A glutamate on an exposed strand sits in the middle of this binding site, hydrogen-bonded to the backbone of a nanobody's CDR3 loop and flanked by hydrophobic side chains. It belongs to the target, a toxin from Cyanobacteriota, or possibly one domain of it.

Target sequence: MNFEWDEQKNELNISKHGFDFADAYRVFQLPIAVELDERNDYGEDRWIGIGLLDGRIVVIVYTEPDDKTIRIISLRKALTHERKRYEQYLKNRLV

Starting nanobody: QVQLVESGGGMVQPGGSLRLSCAASGFTISRYTMHWVRRAPGKGPEWVSTILPGVGGTYYADSVKGRFTISRDNAKNTLYLQMNSLKPEDTALYYCAKEVRFLLGDSDELAYWGQGTQVTVSS

Predicted starting complex, target first:
């Protein structure tokens, strides 16, 4: 599994949100809730995940340019309503 | 309507292998998180493995890591569990489960389950 991103978008993400896309792979190492983002037509499948990074609940947006690669679009702290939904997800998880 | 049909169970000796299948209909399997869950006699459900939608990651319970592999075939709309180095404690009824969407639409907290397929590991 390879991770990639646009370096200019990463620099903006660090400035705006304080998260470096270089750390994004760790979000996939812990429980993550993922679904397809159907809010807009992006011209490609775009995924939204809510998971954990360094003890924080984060929202990650990514695409899959091929079957071995995850391209990171955005990484930010979860908003209050997103955190509550993730907490419900954990309570209702099958295990 | 969502349906999940598990198959591929059976009796096997310790150290043996089995491949479970879960045929899905009524939804596109690659767009949802899918799980394998098992229930041993007299016990509650135990999570076994998870696969994320798209090309996302796979996750395993510590008791099966290195022995079991979750996968899917999107063309056949089918989820798989390859089980190697089977042990008597793997004896259980195995279910596949579909997670519901919760981030972008109406959240239905219910998971959909199949009927299960029996795996029996005994000498």
């Amino acid at each position: 599994m390879n991770f990639e991103w646009d370096e200019q978008k990463n620099e903006l993400n660090i400035s705006k949100h304080g998260f470096d896309f270089a750390d994004a792979y760790r979000v996939f190492q812990l429980p993550i809730a993922v679904e397809l983002d159907e809010r807009n037509d992006y011209g490609e499948d775009r995924w939204i995940g809510i998971g954990l990074l360094d003890g924080r609940i984060v929202v990650i947006v990514y695409t899959e340019p091929d079957d071995k690669t995850i391209r990171i679009i955005s990484l930010r702290k979860a908003l209050t309503h997103e955190r509550k939904r993730y907490e419900q997800y954990l309570k209702n998880r099958l295990v | 309507q969502v349906q999940l049909v598990e198959s591929g169970g059976g009796m096997v000796q310790p150290g043996g292998s089995l491949r479970l299948s879960c045929a899905a209909s009524g939804f596109t399997i690659s767009r949802y998180t899918m799980h394998w869950v098992r229930r041993a006699p007299g016990k509650g459900p135990e999570w076994v493995s998870t696969i994320l939608p798209g090309v996302g990651g796979t996750y395993y319970a510590d008791s099966v890591k290195g022995r079991f592999t979750i996968s899917r075939d999107n063309a056949k709309n089918t989820l798989y569990l390859q089980m190697n180095s089977l042990k008597p404690e793997d004896t259980a009824l195995y279910y596949c489960a579909k997670e519901v969407r919760f981030l972008l639409g109406d959240s239905d907290e219910l998971a959909y389950w199949g009927q299960g397929t029996q795996v029996t590991v005994s000498s």

That glutamate is the target's E35, numbering sequentially along each chain rather than by an antibody scheme. All structures and binding effects here are computed, not measured in a laboratory. Each mutant makes one or more swaps in the incumbent, the best nanobody so far, and is compared with it.

## Mutant 1: serine and tyrosine in CDR3

Q: What do R101->S and F102->Y do together?

A: The mutant ranks lower. R101 normally forms a salt bridge with target E38, while F102 rests against target A33, R85 and Y89. The swaps remove a charge and add a hydroxyl, but the modelled complex is too uncertain to show which matters.

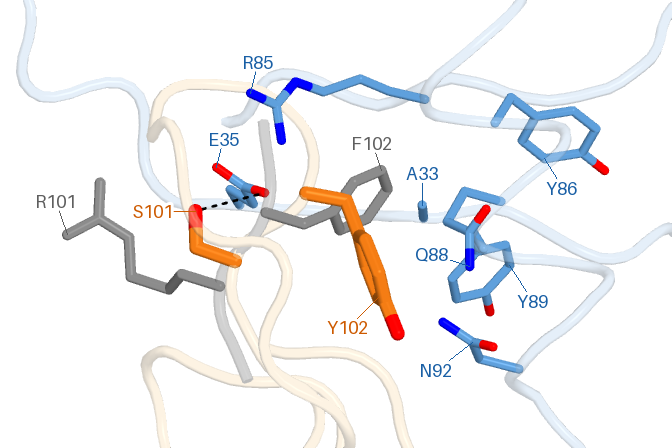
R101->S and F102->Y near target E35, R85 and Y89, with old side chains in gray, new ones in orange and target residues in blue. In every panel, a dashed line is a polar contact in that particular model; the text goes by what most predictions agree on, which may be fewer bonds.

## Mutant 2: two isoleucines

Q: How does V55->I in CDR2 fare alongside L103->I in CDR3?

A: Predicted binding is improved, and this becomes the incumbent. Position 55 keeps its backbone hydrogen bond to target E64 and trades target M1 for K68, T69 and I70. Position 103 holds its contacts and adds target A33, V34 and G49. Fuller packing is a plausible reason, though neither swap can be credited alone.

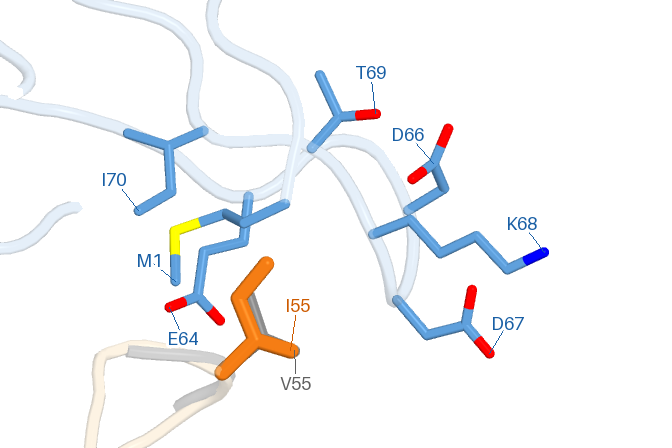
V55->I beside target M1, E64, D67 and I70.

## Mutant 3: moving a proline

Q: What happens in CDR2 with P53->A and I55->P?

A: The predicted effect is negative. A53 still touches target V34 and W47. P55 shifts toward target W47 and Y62 and loses the backbone hydrogen bond to E64. Proline has no backbone NH to donate, which could explain that loss, but the alanine may share the cost.

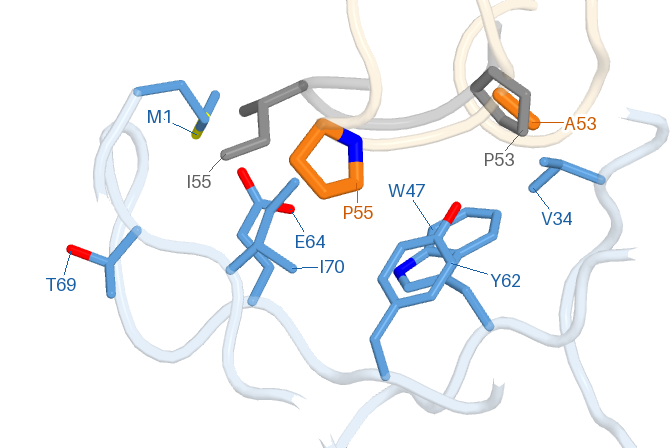
P53->A and I55->P among target V34, W47, Y62 and E64.

## Mutant 4: threonine at 104

Q: Does L104->T in CDR3 make a difference?

A: Predicted binding is essentially unchanged, so leucine stays. Threonine gives up contact with target D37, R39 and I48, but keeps the backbone hydrogen bond to E35 and adds a side-chain one. The polar gain may offset the lost packing.

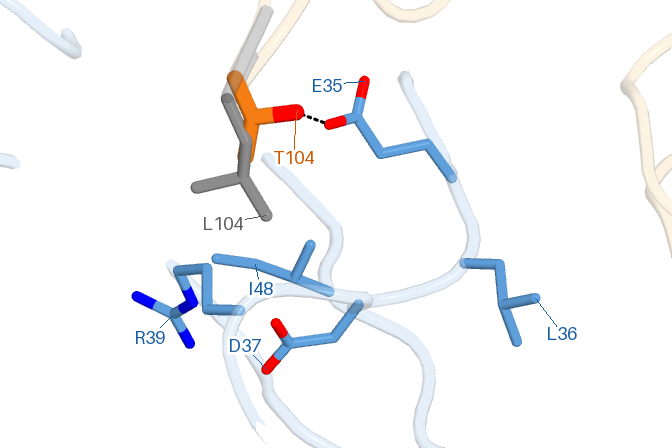
L104->T beside target E35, D37, R39 and I48.

## Mutant 5: methionine at 53

Q: What comes of P53->M in CDR2?

A: It ranks far lower. The compact proline sits against target V34 and W47, whereas the methionine mutant cannot be placed reliably. A long side chain may not fit here.

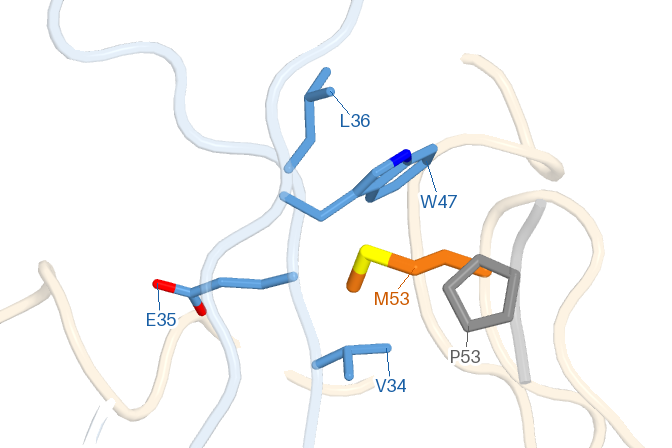
P53->M next to target V34 and W47.

## Mutant 6: leucine at 102

Q: How does CDR3 respond to F102->L?

A: Predicted binding is reduced. Leucine keeps the backbone hydrogen bonds to target E35 and R85 and still meets Y89, but no longer lies against A33 or R85. The binder's I103 also loses target A33. New hydrogen bonds elsewhere apparently cannot repay the thinner packing.

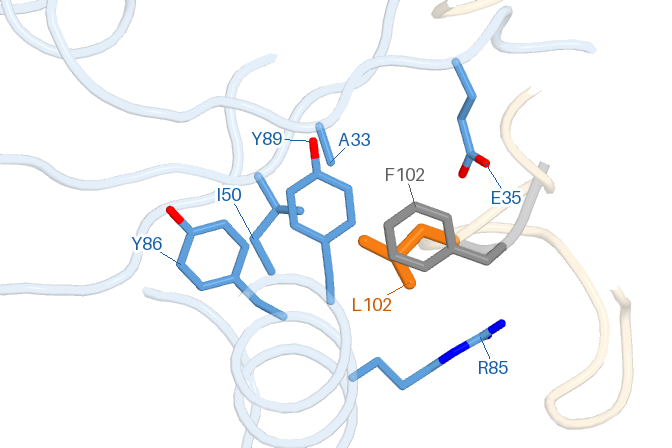
F102->L among target A33, R85 and Y89.

## Mutant 7: glutamate at 104

Q: What is the effect of L104->E?

A: The predicted effect is strongly negative. Leucine lies against target E35, D37, R39 and I48, and no dependable arrangement emerges for glutamate. Repulsion from the nearby acids is a reasonable guess.

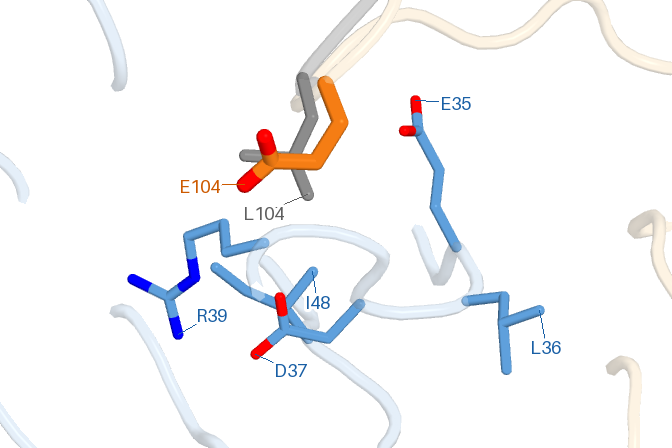
L104->E near target E35, D37 and R39.

## Mutant 8: aspartate at 99

Q: What if E99->D shortens a CDR3 acid by one carbon?

A: The mutant ranks far higher and takes over as incumbent. E99 hydrogen-bonds to target Y89 in the starting design, but merely touches it in the outgoing incumbent. D99 makes that bond, perhaps because the shorter chain positions its carboxylate better. Elsewhere, binder Y59 gains target L30 and P31, although binder F102 loses its backbone bond to target R85.

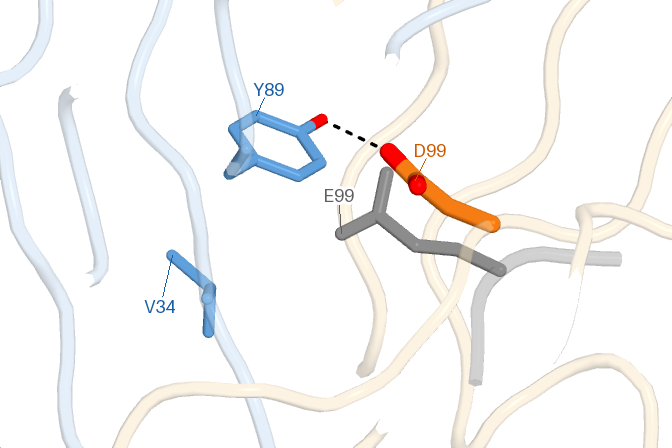
E99->D with target V34 and Y89.

## Mutant 9: isoleucine at 57

Q: What does G57->I do in CDR2?

A: The predicted effect is positive, and the swap is carried forward. Glycine has no lasting contact, while isoleucine reaches target M1 and F28. Covering these hydrophobic side chains probably outweighs binder I55 letting go of target K68 and T69.

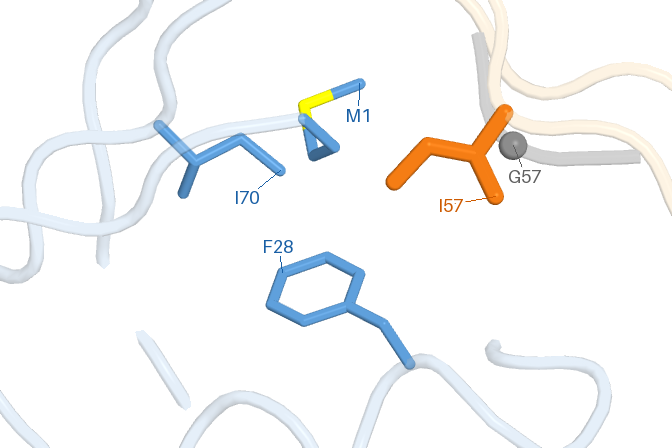
G57->I beside target M1, F28 and I70.

## Mutant 10: histidine at 52

Q: How does L52->H in CDR2 compare?

A: Predicted binding is sharply reduced. Histidine touches target I32 and V34 just as leucine does, and even adds a hydrogen bond to the I32 backbone. The contacts do not explain the drop, though burying a polar ring against hydrophobic residues may be costly.

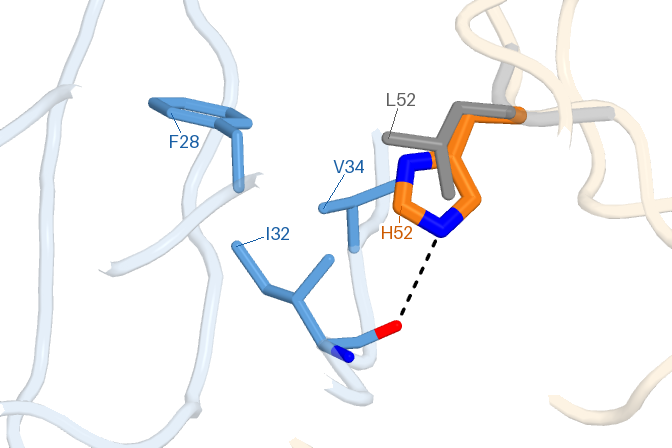
L52->H against target F28, I32 and V34.

## Mutant 11: methionine and isoleucine

Q: What about I57->M combined with F102->I?

A: The pair ranks about level, and the incumbent stays. M57 still covers target M1 and F28. I102 retains target A33, I50, Y86 and Y89, and exchanges packing against R85 for a backbone hydrogen bond. It keeps more of this pocket than leucine does, suggesting that coverage matters more than an aromatic ring.

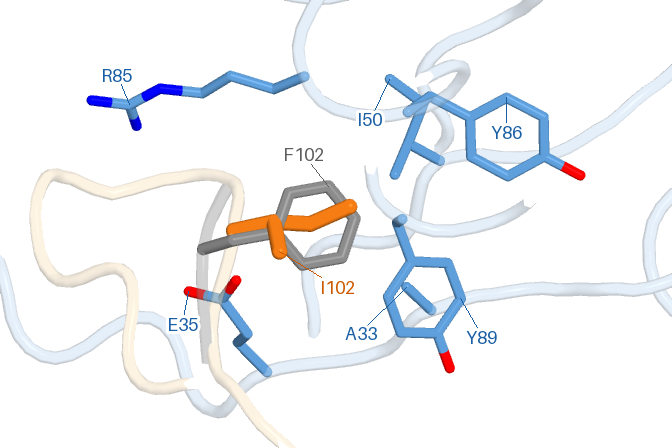
F102->I among target A33, I50, Y86 and Y89.

## Mutant 12: phenylalanine at 111

Q: Does A111->F in CDR3 shift the ranking?

A: The predicted effect is roughly neutral, so alanine remains. The ring reaches target L94, where alanine has no regular partner, but binder R31 loses target L36. A new contact need not be a net gain.

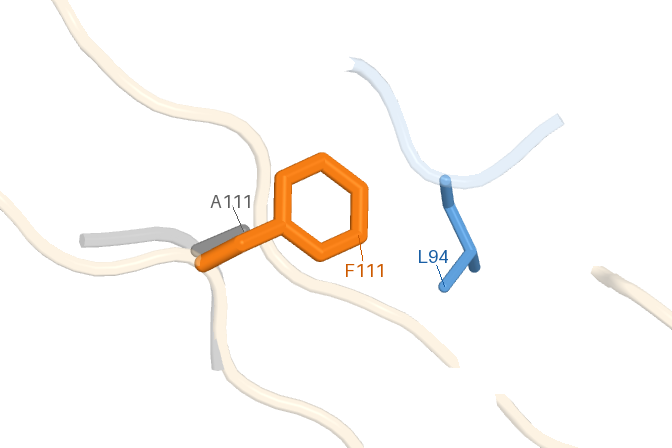
A111->F next to target L94.

## Mutant 13: glutamine at 100

Q: What follows from V100->Q in CDR3?

A: Predicted binding is about the same, and valine is kept. Both side chains lean on target Y89, a contact that seems to tolerate a polar group.

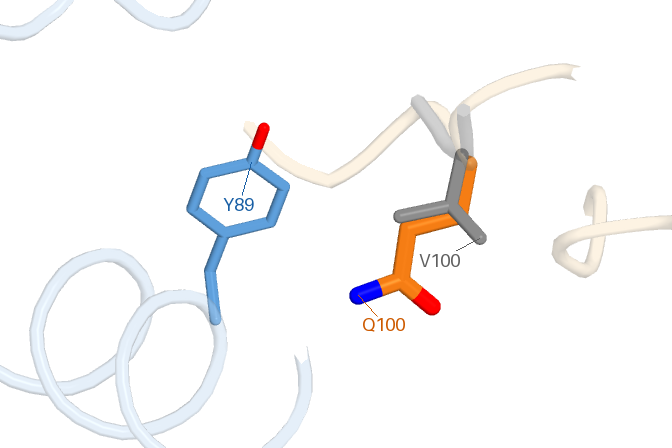
V100->Q beside target Y89.

## Mutant 14: glycine at 53

Q: How does P53->G play out?

A: It ranks close to the incumbent, which keeps its proline. Glycine only grazes target V34, W47 and E64, while binder I103 picks up target V34. Set beside methionine, this suggests that excess bulk at 53 costs more than lost contact.

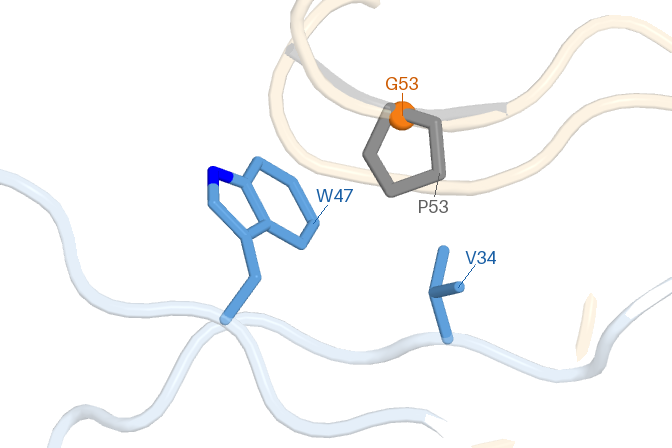
P53->G near target V34 and W47.

## Mutant 15: two tyrosines

Q: What do F102->Y and L104->Y do as a pair?

A: This mutant ranks far lower. Y104 keeps leucine's contacts and adds a hydrogen bond to target R39. Y102 gains a backbone bond to target R85 but loses packing against I50, R85 and Y86. Its hydroxyl may suit the pocket poorly, though neither tyrosine is tested alone.

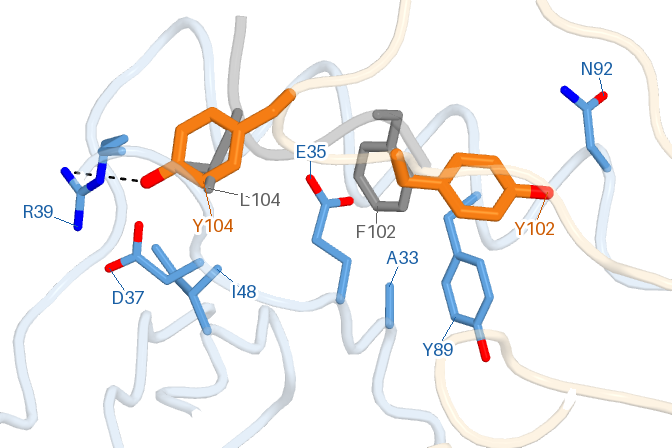
F102->Y and L104->Y with target A33, E35, R39 and Y89.

## Mutant 16: aspartate at 31

Q: What happens when R31->D reverses a charge in CDR1?

A: Predicted binding is greatly reduced. Arginine lies along target L36, whereas aspartate only brushes target W47. Lost reach may be compounded by placing a negative charge near an acidic stretch that includes target E38.

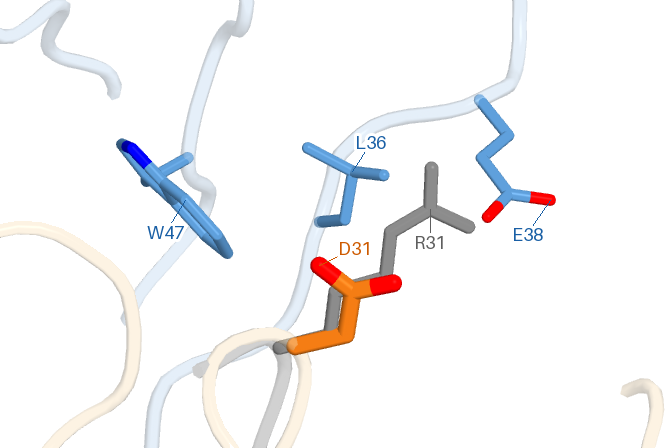
R31->D near target L36, E38 and W47.

## Mutant 17: isoleucine at 52

Q: Where does L52->I rank?

A: It roughly ties with the incumbent and is not adopted. Isoleucine keeps target I32 and trades V34 for F28. Given the histidine result, hydrophobicity appears more important here than exact shape.

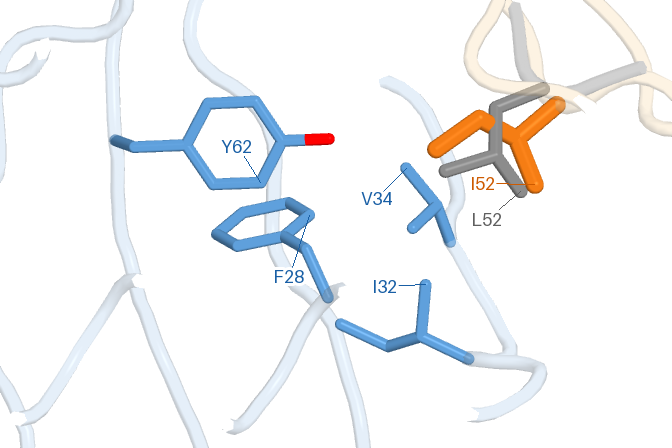
L52->I among target F28, I32 and V34.

## What this target wants

The best design overall is mutant 9, which carries V55->I, G57->I, E99->D and L103->I. It ranks far higher than the start, and its interface is predicted with confidence.

Final nanobody: QVQLVESGGGMVQPGGSLRLSCAASGFTISRYTMHWVRRAPGKGPEWVSTILPGIGITYYADSVKGRFTISRDNAKNTLYLQMNSLKPEDTALYYCAKDVRFILGDSDELAYWGQGTQVTVSS

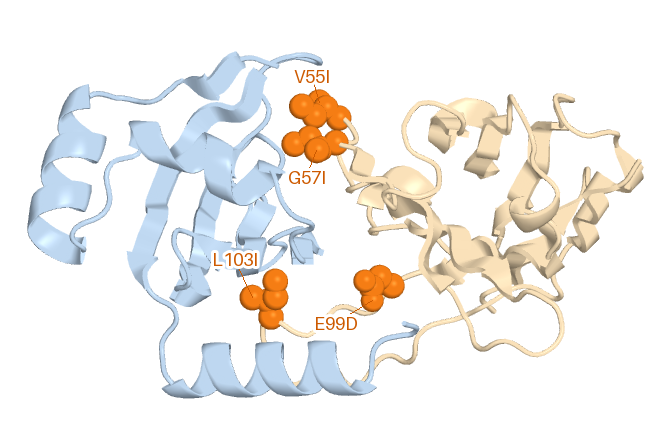
The final complex, with the target in pale blue, the binder in pale orange and side chains that differ from the start as orange spheres.

The predictions favor a CDR3 whose backbone at 102 to 104 hydrogen-bonds to target E35 while its side chains cover the surrounding surface. That means phenylalanine, or possibly isoleucine, at 102, isoleucine at 103 (tested only alongside I55), and leucine or threonine at 104. Nearby, they favor a short acid at 99 for target Y89 and retain R101 opposite target E38.

In CDR2, the preference is for aliphatic side chains at 52, 55 and 57 and a compact residue at 53. In CDR1, it is for arginine at 31 against target L36.

The predictions argue against acids at 31 or 104, histidine at 52, methionine at 53 and leucine at 102. Tyrosine at 102 and proline at 55 also look unfavorable, though that evidence comes only from paired swaps.